Reading a minibinder's interface with an ADP ribosyltransferase domain

A methionine in a surface loop marks this site on an ADP ribosyltransferase domain-containing protein from Lactobacillaceae. A phenylalanine lies close by, and a second loop presents a tyrosine among acidic residues. The starting design, a helical minibinder of 64 residues, meets both loops. All structures and binding effects described here are model predictions, not experimental findings.

Target sequence: MRLNIWDNDLQEKVHNLDSALSKMPIYDGKEPLQRDLFFMDYEKMDKFIKELSKGRFFVDKAYLSASKDHYGEGTEQVHMIIKHCKSARDVSKYNYNEQEVIFPRNTKFRIVKTYEQNGIMTVVMLEE

Starting binder: SLKEITERLIDEASKQKTKEGIQAKVIQLQKALKRNGIDSETGDRMAKQFAAAVRKKRKERRAQ

Modelled complex:
């Protein structure tokens, strides 16, 4: 009972978001998108990176928010570079950021390169 | 106070010329969060808010 009620409410909210996103323009720019992640805890970050290194794929079950620019400007601990964007929707017209692009739920990414530079872990990935 | 430390670190990070210098301020923030018993989930959100504040100050300086 409780799980069914929760699932129905969540399903309606997700359906509305999916519908809204499907009406946004597809991002078709040639420039890679970027996602910066911020961690307080090195152990949590280290586990995240180790899990990525085990698999050649990353699947985001939620909506991945990315940017056309480098939001973190060196404050981030993880810098994701996303290439070959196929399903991302440009929502920059609807927020003050003007740079935001959102991937639908369950988007799969292939990890093609990881490296550390200046204490920042960079992850290059392709949308599958 | 954690608030005063965080605001000072935002200002200092916004003035750094190198990514190494910025990262040094982030490390100081991380240590301050740990000393104040901030849990990992809250700390990640505060780190993101720190980054946003630093970005805002750096944009203001470039506009001057």
């Amino acid at each position: 009972m409780r799980l069914n009620i929760w699932d129905n409410d969540l399903q309606e909210k997700v359906h509305n978001l999916d519908s809204a996103l499907s009406k946004m323009p597809i991002y078709d720019g040639k420039e890679p998108l970027q996602r910066d992640l911020f961690f307080m805890d090195y152990e949590k970050m280290d586990k995240f990176i180790k899990e990525l290194s085990k698999g050649r794929f990353f699947v985001d079950k939620a909506y991945l928010s990315a940017s056309k620019d480098h939001y973190g400007e060196g404050t981030e601990q993880v810098h994701m570079i996303i290439k070959h964007c196929k399903s991302a929707r440009d929502v920059s017209k609807y927020n003050y950021n003007e740079q935001e692009v959102i991937f639908p739920r369950n988007t799969k990414f292939r990890i093609v390169k990881t490296y550390e530079q200046n204490g920042i872990m960079t992850v290059v990935m392709l949308e599958e | 106070s954690l608030k005063e430390i965080t605001e000072r670190l935002i200002d200092e990070a916004s003035k750094q010329k190198t990514k190494e210098g910025i990262q040094a301020k982030v490390i100081q923030l991380q240590k301050a969060l740990k000393r104040n018993g901030i849990d990992s989930e809250t700390g990640d959100r505060m780190a993101k808010q720190f980054a946003a504040a630093v970005r805002k100050k750096r944009k203001e300086r470039r506009a001057q």

The binder's second helix runs from the target's Gly74 and Thr75 to its Met40, while the third reaches the target's Phe38, Lys44, Asp69, Tyr71 and Glu73. Substitutions are always in the binder, and each mutant is compared with the parent, meaning the best design so far.

The first mutant combines Ile27→Lys, Leu33→Gln and Arg55→Asp. Ile27 grazes the target's Tyr42, Leu33 rests on its Met40, and Arg55 forms salt bridges with its Asp69 and Glu73 while lying against Tyr71. The modelled interaction gets much weaker, and no reliable pose emerges. Placing a carboxylate among acidic residues probably hurts, though the lost hydrophobic contact may matter too.

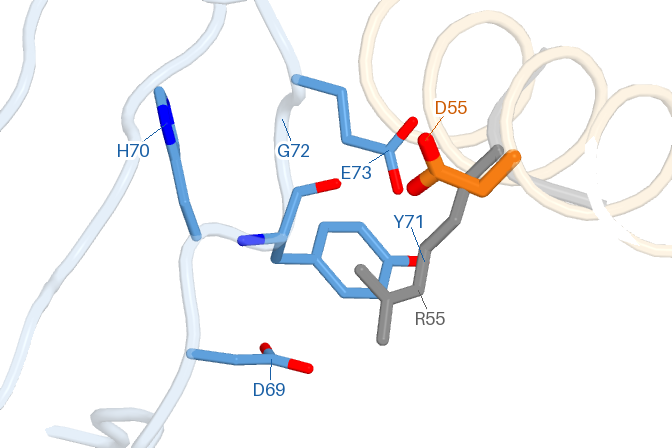
Arg55→Asp, overlaid on the parent's pose near the target's Asp69, Tyr71 and Glu73, with the old side chain gray, the new one orange and target residues blue. The close-ups each come from a single predicted structure, whose polar contacts are dashed; the text counts only contacts that most of the models share.

Next come Asp44→Lys, Val54→Pro and Arg55→Asn. Besides the Arg55 salt bridges, these touch on Val54's contact with the target's Thr75 and on Asp44, which hydrogen-bonds to the backbone of target Met40 and pairs with target Lys44. A large loss of affinity is predicted, with no dependable placement. Any of the three could be responsible: lysine would face a like charge, proline disrupts helices, and asparagine cannot form salt bridges.

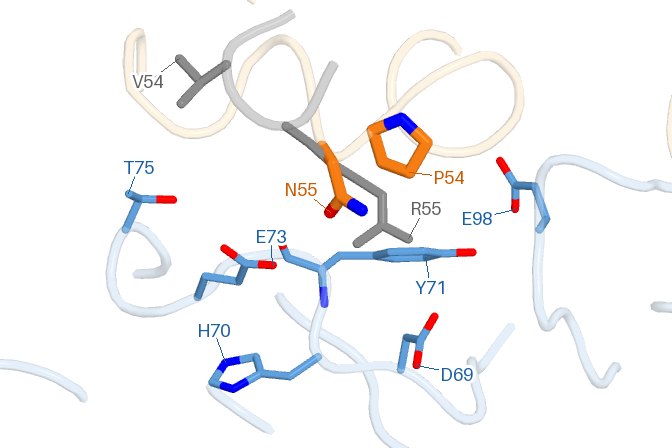
Arg55→Asn and Val54→Pro beside the target's Asp69, Tyr71, Glu73 and Thr75.

Ile22→Met, Gln23→Arg and Arg58→Gln alter the contacts around the acidic loop. Ile22 lies against the target's Gly74 and Thr75, Gln23 bonds to the backbone of its Gly74 and Glu76, and Arg58 pairs with its Glu73. The set is expected to reduce affinity sharply. Without a trustworthy pose the cause stays open, although neutralizing Arg58 necessarily removes a salt bridge.

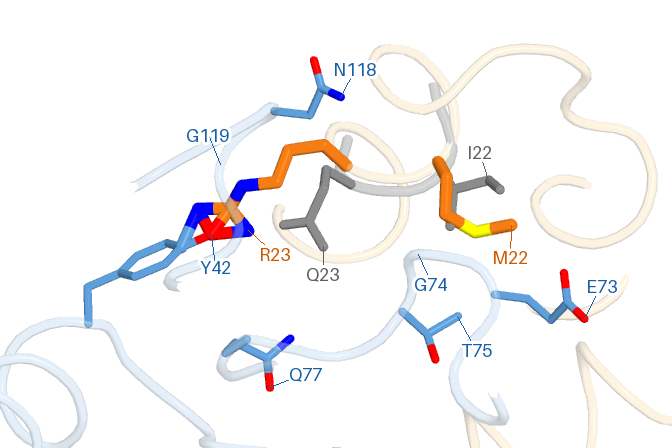
Gln23→Arg and Ile22→Met near the target's Gly74, Thr75 and Asn118.

With Lys19→Leu and Phe50→Tyr, two marginal contacts change. Lys19 only brushes the target's His70, Gly74 and Asn118, and Phe50 its Thr75. The modelled interaction becomes far weaker, and the binder finds no convincing position. Such light contacts do not explain so large an effect.

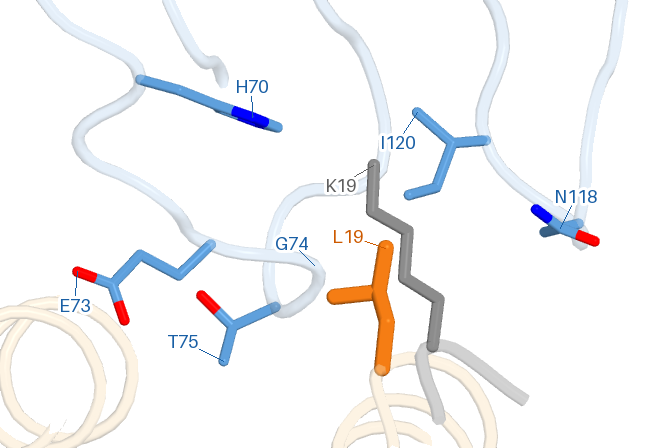
Lys19→Leu, overlaid on the parent's pose near the target's His70, Gly74 and Asn118.

Another mutant carries Gly43→Ser, Asp44→Phe and Ala51→Ile. Gly43 skims the target's Met40, Asp44 makes its backbone bond and salt bridge, and Ala51 sits on the target's Phe38. Predicted affinity falls steeply, leaving no reliable pose. Phenylalanine cannot reproduce the aspartate's polar contacts, and all three larger side chains may crowd a close approach.

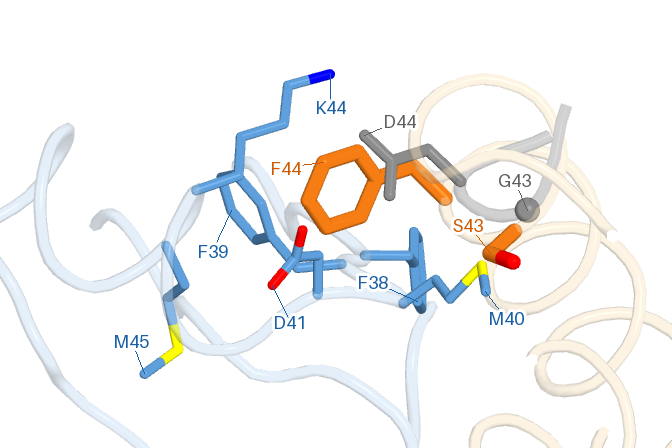
Asp44→Phe and Gly43→Ser, overlaid on the parent's pose beside the target's Phe38, Met40 and Lys44.

Asp44→Val is then paired with Lys48→Arg and Lys57→Ala. Asp44 holds the methionine loop as before, Lys48 leans on the target's Phe38, and Lys57 has no lasting partner. The modelled interaction gets weaker. Arg48 still rests on Phe38 and binder Lys19 settles against target Gly74, but Val44 only grazes target residues 38 to 40. The missing hydrogen bond and salt bridge are the likeliest cause.

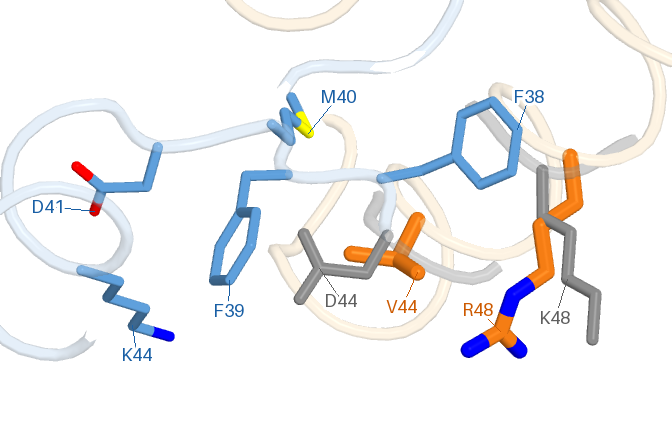
Asp44→Val and Lys48→Arg facing the target's Phe38, Met40 and Lys44.

Lys48→Val and Val54→Gln replace the residues lying on the target's Phe38 and Thr75, respectively. Together they are expected to reduce affinity greatly, and no credible complex is found. Valine branches close to the backbone and may fit poorly against the ring, while glutamine makes a nonpolar contact polar. The two effects cannot be separated.

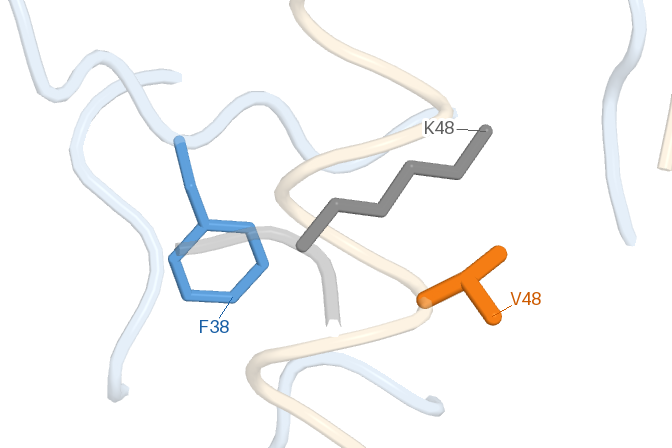
Lys48→Val next to the target's Phe38.

The next combination is Lys19→Pro, Ile38→Tyr and Arg55→Thr. Lys19 is at the fringe, Ile38 reaches from a binder loop to the target's Met40, and Arg55 spans the acidic pair. Binding is predicted to be much weaker, with no settled pose. Threonine is probably too short to reach the acids, and proline may disturb the second helix.

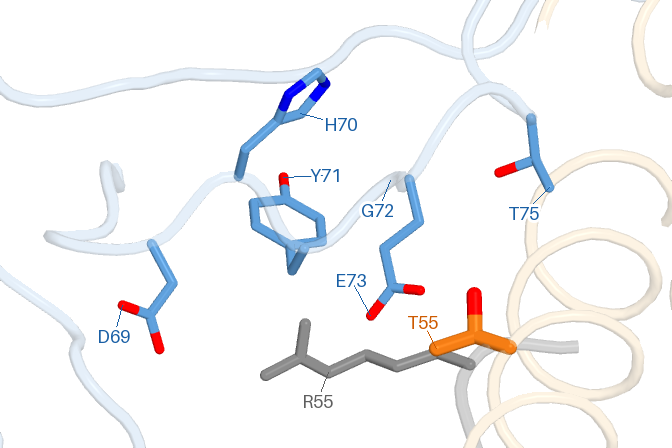
Arg55→Thr near the target's Asp69, Tyr71 and Glu73.

Ser40→Ile, Asp44→Ile and Arg55→Tyr all fall on the third helix. Ser40 lightly touches the target's Met40, Asp41 and Lys44, while Asp44 and Arg55 make salt bridges at separate ends of the site. Here the modelled interaction weakens drastically and the placement is uncertain. Removing charged contacts from both loops at once is a plausible reason.

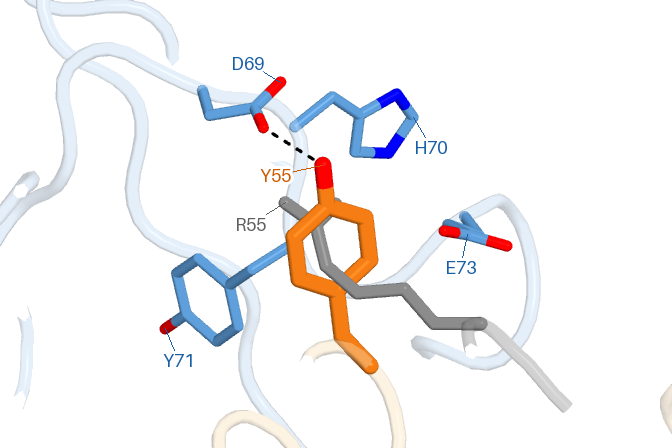
Arg55→Tyr beside the target's Asp69, Tyr71 and Glu73.

In the mutant with Ser40→Gly, Ala52→Met and Arg55→Lys, the residues replaced are that same serine, an alanine skimming the target's Tyr71, and the bridging arginine. The changes are expected to reduce affinity. Gly40 has no steady contact and Met52 still only skims Tyr71, though binder Ala51 picks up target Thr75. Lys55 merely brushes the target's Tyr71, Glu73 and Glu98, suggesting that positive charge alone is insufficient and that shape and hydrogen-bond geometry count.

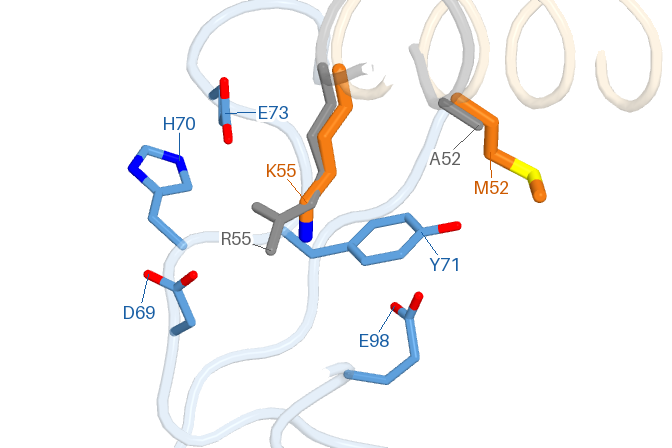
Arg55→Lys and Ala52→Met near the target's Asp69, Tyr71, Glu73 and Glu98.

Ile22→Tyr and Gln23→Phe put rings where the parent packs against the target's Gly74 and Thr75 and bonds to the neighbouring backbone. The modelled interaction gets weaker. Tyr22 bonds to the backbone of target Thr75, and Phe23 lies against the target's Glu76, Gln77 and Ile120. However, binder Val26 and Val54 leave Thr75, and Arg55 shifts toward it, giving up target Asp69. The new contacts seem not to repay those displaced.

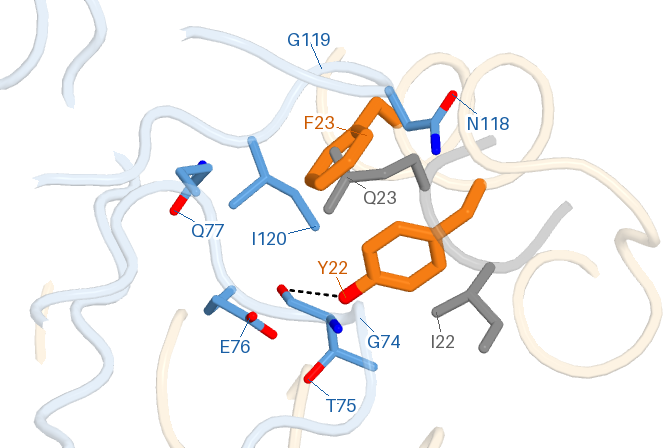
Gln23→Phe and Ile22→Tyr beside the target's Thr75, Glu76, Gln77 and Ile120.

Asp39→Leu, Ala51→Leu and Arg62→Tyr follow. Asp39 is in faint contact with the target's Met40, Ala51 sits on its Phe38, and Arg62 pairs with its Glu73. A severe drop in affinity is predicted, without a reliable pose. Both mutants that enlarge Ala51 fare badly, hinting at limited room, although the lost charge at 62 could also contribute.

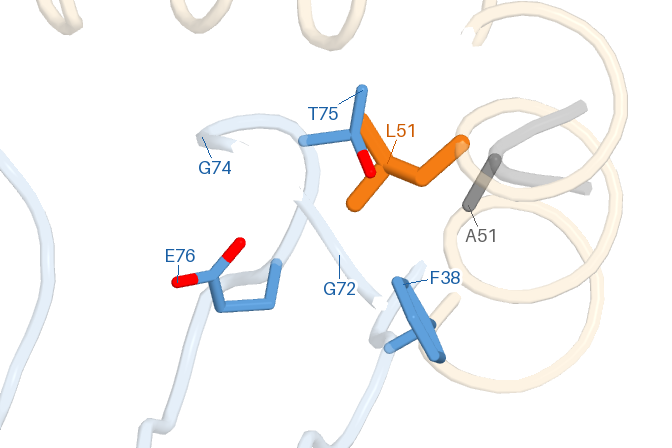
Ala51→Leu, overlaid on the parent's pose near the target's Phe38 and Thr75.

Ile27→Val, Lys34→Arg and Ser40→Asp surround the methionine loop. Ile27 grazes the target's Tyr42, Lys34 lies on its Met40, and Ser40 is near its Asp41. This mutant is expected to bind less tightly. Val27 loses touch, while Arg34 bonds to the Met40 backbone and binder Gln23 meets target Ile120. The new Asp40 sits close to target Asp41, and their repulsion may outweigh those gains.

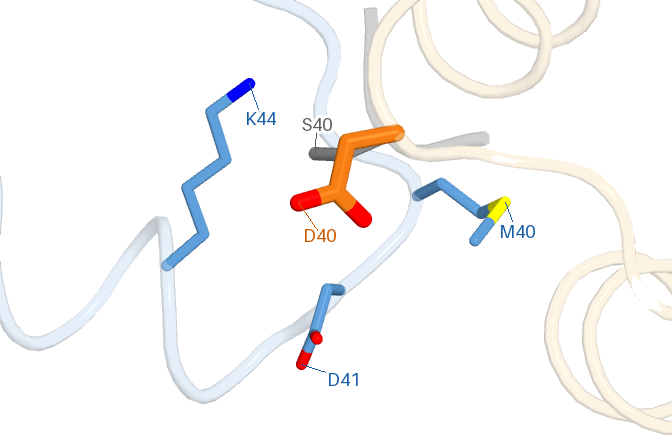
Ser40→Asp beside the target's Met40, Asp41 and Lys44.

Ile5→Glu, Glu41→Asp and Lys56→Gln change three residues with no steady target contact. The modelled interaction gets stronger, and this mutant becomes the parent. Glu5 and Gln56 remain unengaged, but the binder's Asp41 now forms a salt bridge with target Lys44, even as binder Gln23 loses its backbone bonds. The shorter acid may hold its charge in a better place, though the other substitutions could help indirectly.

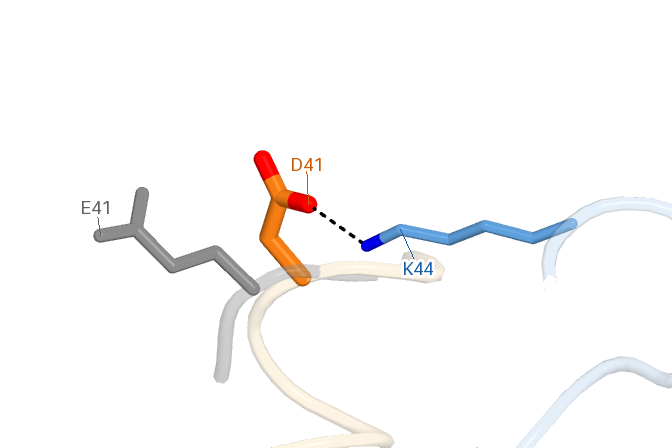
Glu41→Asp with the target's Lys44.

On this parent come Gln23→Arg and Ala47→Thr. Gln23 now only brushes the target's Gly74, Asn118 and Ile120, and Ala47 hardly reaches its Phe38. The pair is expected to enhance affinity, and both are carried forward. Arg23 bonds to the backbone of target Asn118, and Thr47 packs against Phe38, perhaps filling a small gap. Binder Lys19 gains the target's His70 and Gly74, and Ser40 bonds to target Asp41, while Val54 leaves Thr75 and Arg55 loses its salt bridge to Glu73. The earlier setback with Arg23 may therefore reflect its companion substitutions or the different parent.

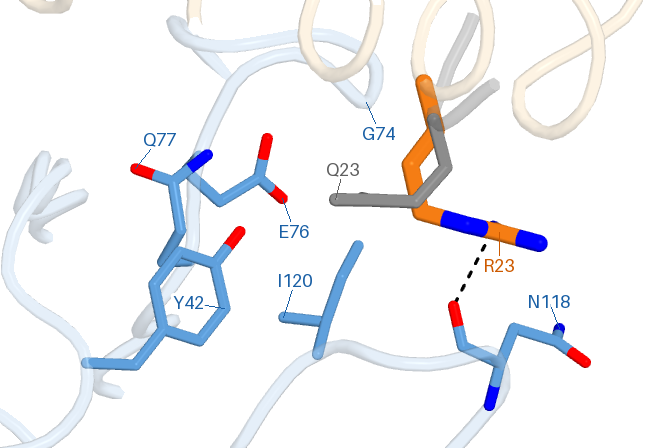
Gln23→Arg near the target's Gly74, Asn118 and Ile120.

Lys34→Arg, Asp44→Tyr and Arg55→Gln are tried next. Lys34 rests on the target's Met40; Asp44 touches its Phe39, bonds to the backbone of Met40 and Asp41, and pairs with its Lys44; Arg55 holds its Asp69 and Tyr71. The modelled interaction is far weaker, with no trustworthy pose. As with the other replacements of Asp44, losing a compact carboxylate is a likely factor, though it never changes alone.

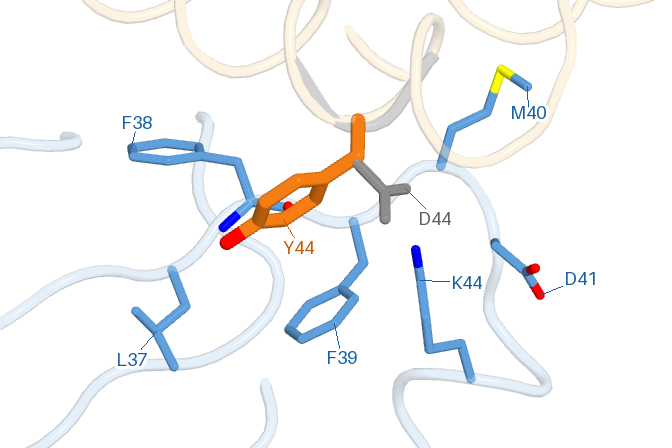
Asp44→Tyr, overlaid on the parent's pose beside the target's Phe39, Met40, Asp41 and Lys44.

Ala24→Glu, Lys48→Ala and Arg55→His make up another mutant. Ala24 has no steady partner, Lys48 lies on the target's Phe38 but near its positive Arg35, and Arg55 engages its Asp69 and Tyr71. Predicted affinity rises, making this the new parent. The pose shifts: Ala48 keeps Phe38, Glu24 stays free, and His55 hydrogen-bonds to both Asp69 and Glu73 while packing against Tyr71. Binder Val26 moves from Thr75 to Phe38, Asp44 also meets that ring, and Lys34 bonds to the Met40 backbone. The bonds to target His70 and Asn118 disappear. Relief of repulsion at 48 and a compact, hydrogen-bonding ring at 55 may both help.

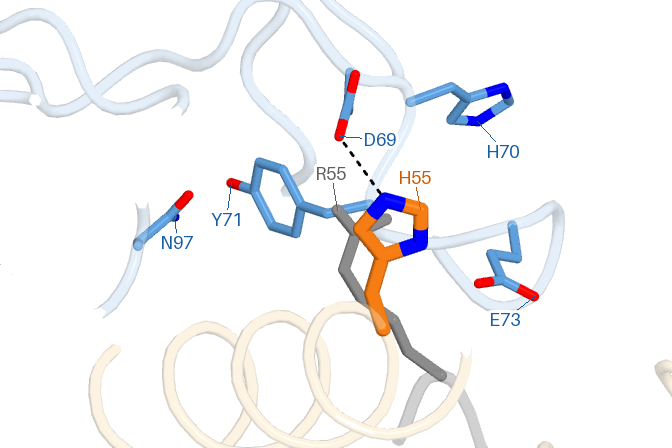
Arg55→His among the target's Asp69, Tyr71 and Glu73.

Thr6→Gln and Arg45→Lys replace a first-helix residue resting on the target's Trp6 and a third-helix residue with no lasting contact. The modelled interaction is essentially unchanged, so the parent stays. Neither new side chain engages the target steadily, suggesting that the threonine's contact is dispensable.

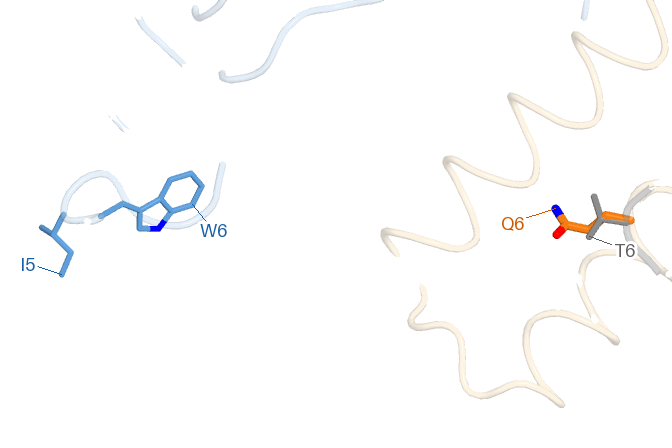
Thr6→Gln near the target's Ile5 and Trp6.

The best design overall thus carries Ile5→Glu, Gln23→Arg, Ala24→Glu, Glu41→Asp, Ala47→Thr, Lys48→Ala, Arg55→His and Lys56→Gln. It is predicted to bind far more strongly than the start, with a confidently modelled interface.

Final binder: SLKEETERLIDEASKQKTKEGIREKVIQLQKALKRNGIDSDTGDRMTAQFAAAVHQKRKERRAQ

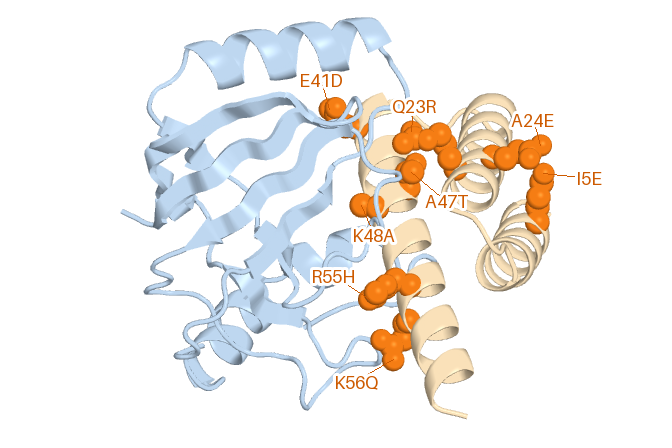
The final complex, with the target pale blue, the binder pale orange and the side chains that differ from the start shown as orange spheres.

What the predictions favor is a close fit to both target loops, with the caution that every substitution was tested in company. Around the target's Met40, they favor packing from binder Gln30, Leu33 and Lys34, and aspartates at binder positions 41 and 44 to pair with target Lys44, with Asp44 also bonding to the loop backbone. The target's Phe38 suits modest side chains: binder Val26, Thr47, Ala48 and Ala51.

At the acidic loop, the favored binder has His55 between the target's Asp69 and Glu73 and against its Tyr71, backed by Arg58 pairing with Glu73 and Lys59 with Asp69. Binder Ile22 and Arg23 cover the target's Thr75, with Arg23 bonding to the backbone there. At the edges, the first helix and Met46 meet the target's Trp6, while binder Gln56 and Glu60 reach its Tyr96.

The predictions argue against replacing binder Asp44, enlarging Ala51, putting prolines in the contacting helices, or placing an acid at binder position 40 or 55. At 55, neither a positive charge nor a ring seems sufficient in itself; the favored side chain packs against the tyrosine and reaches both acids.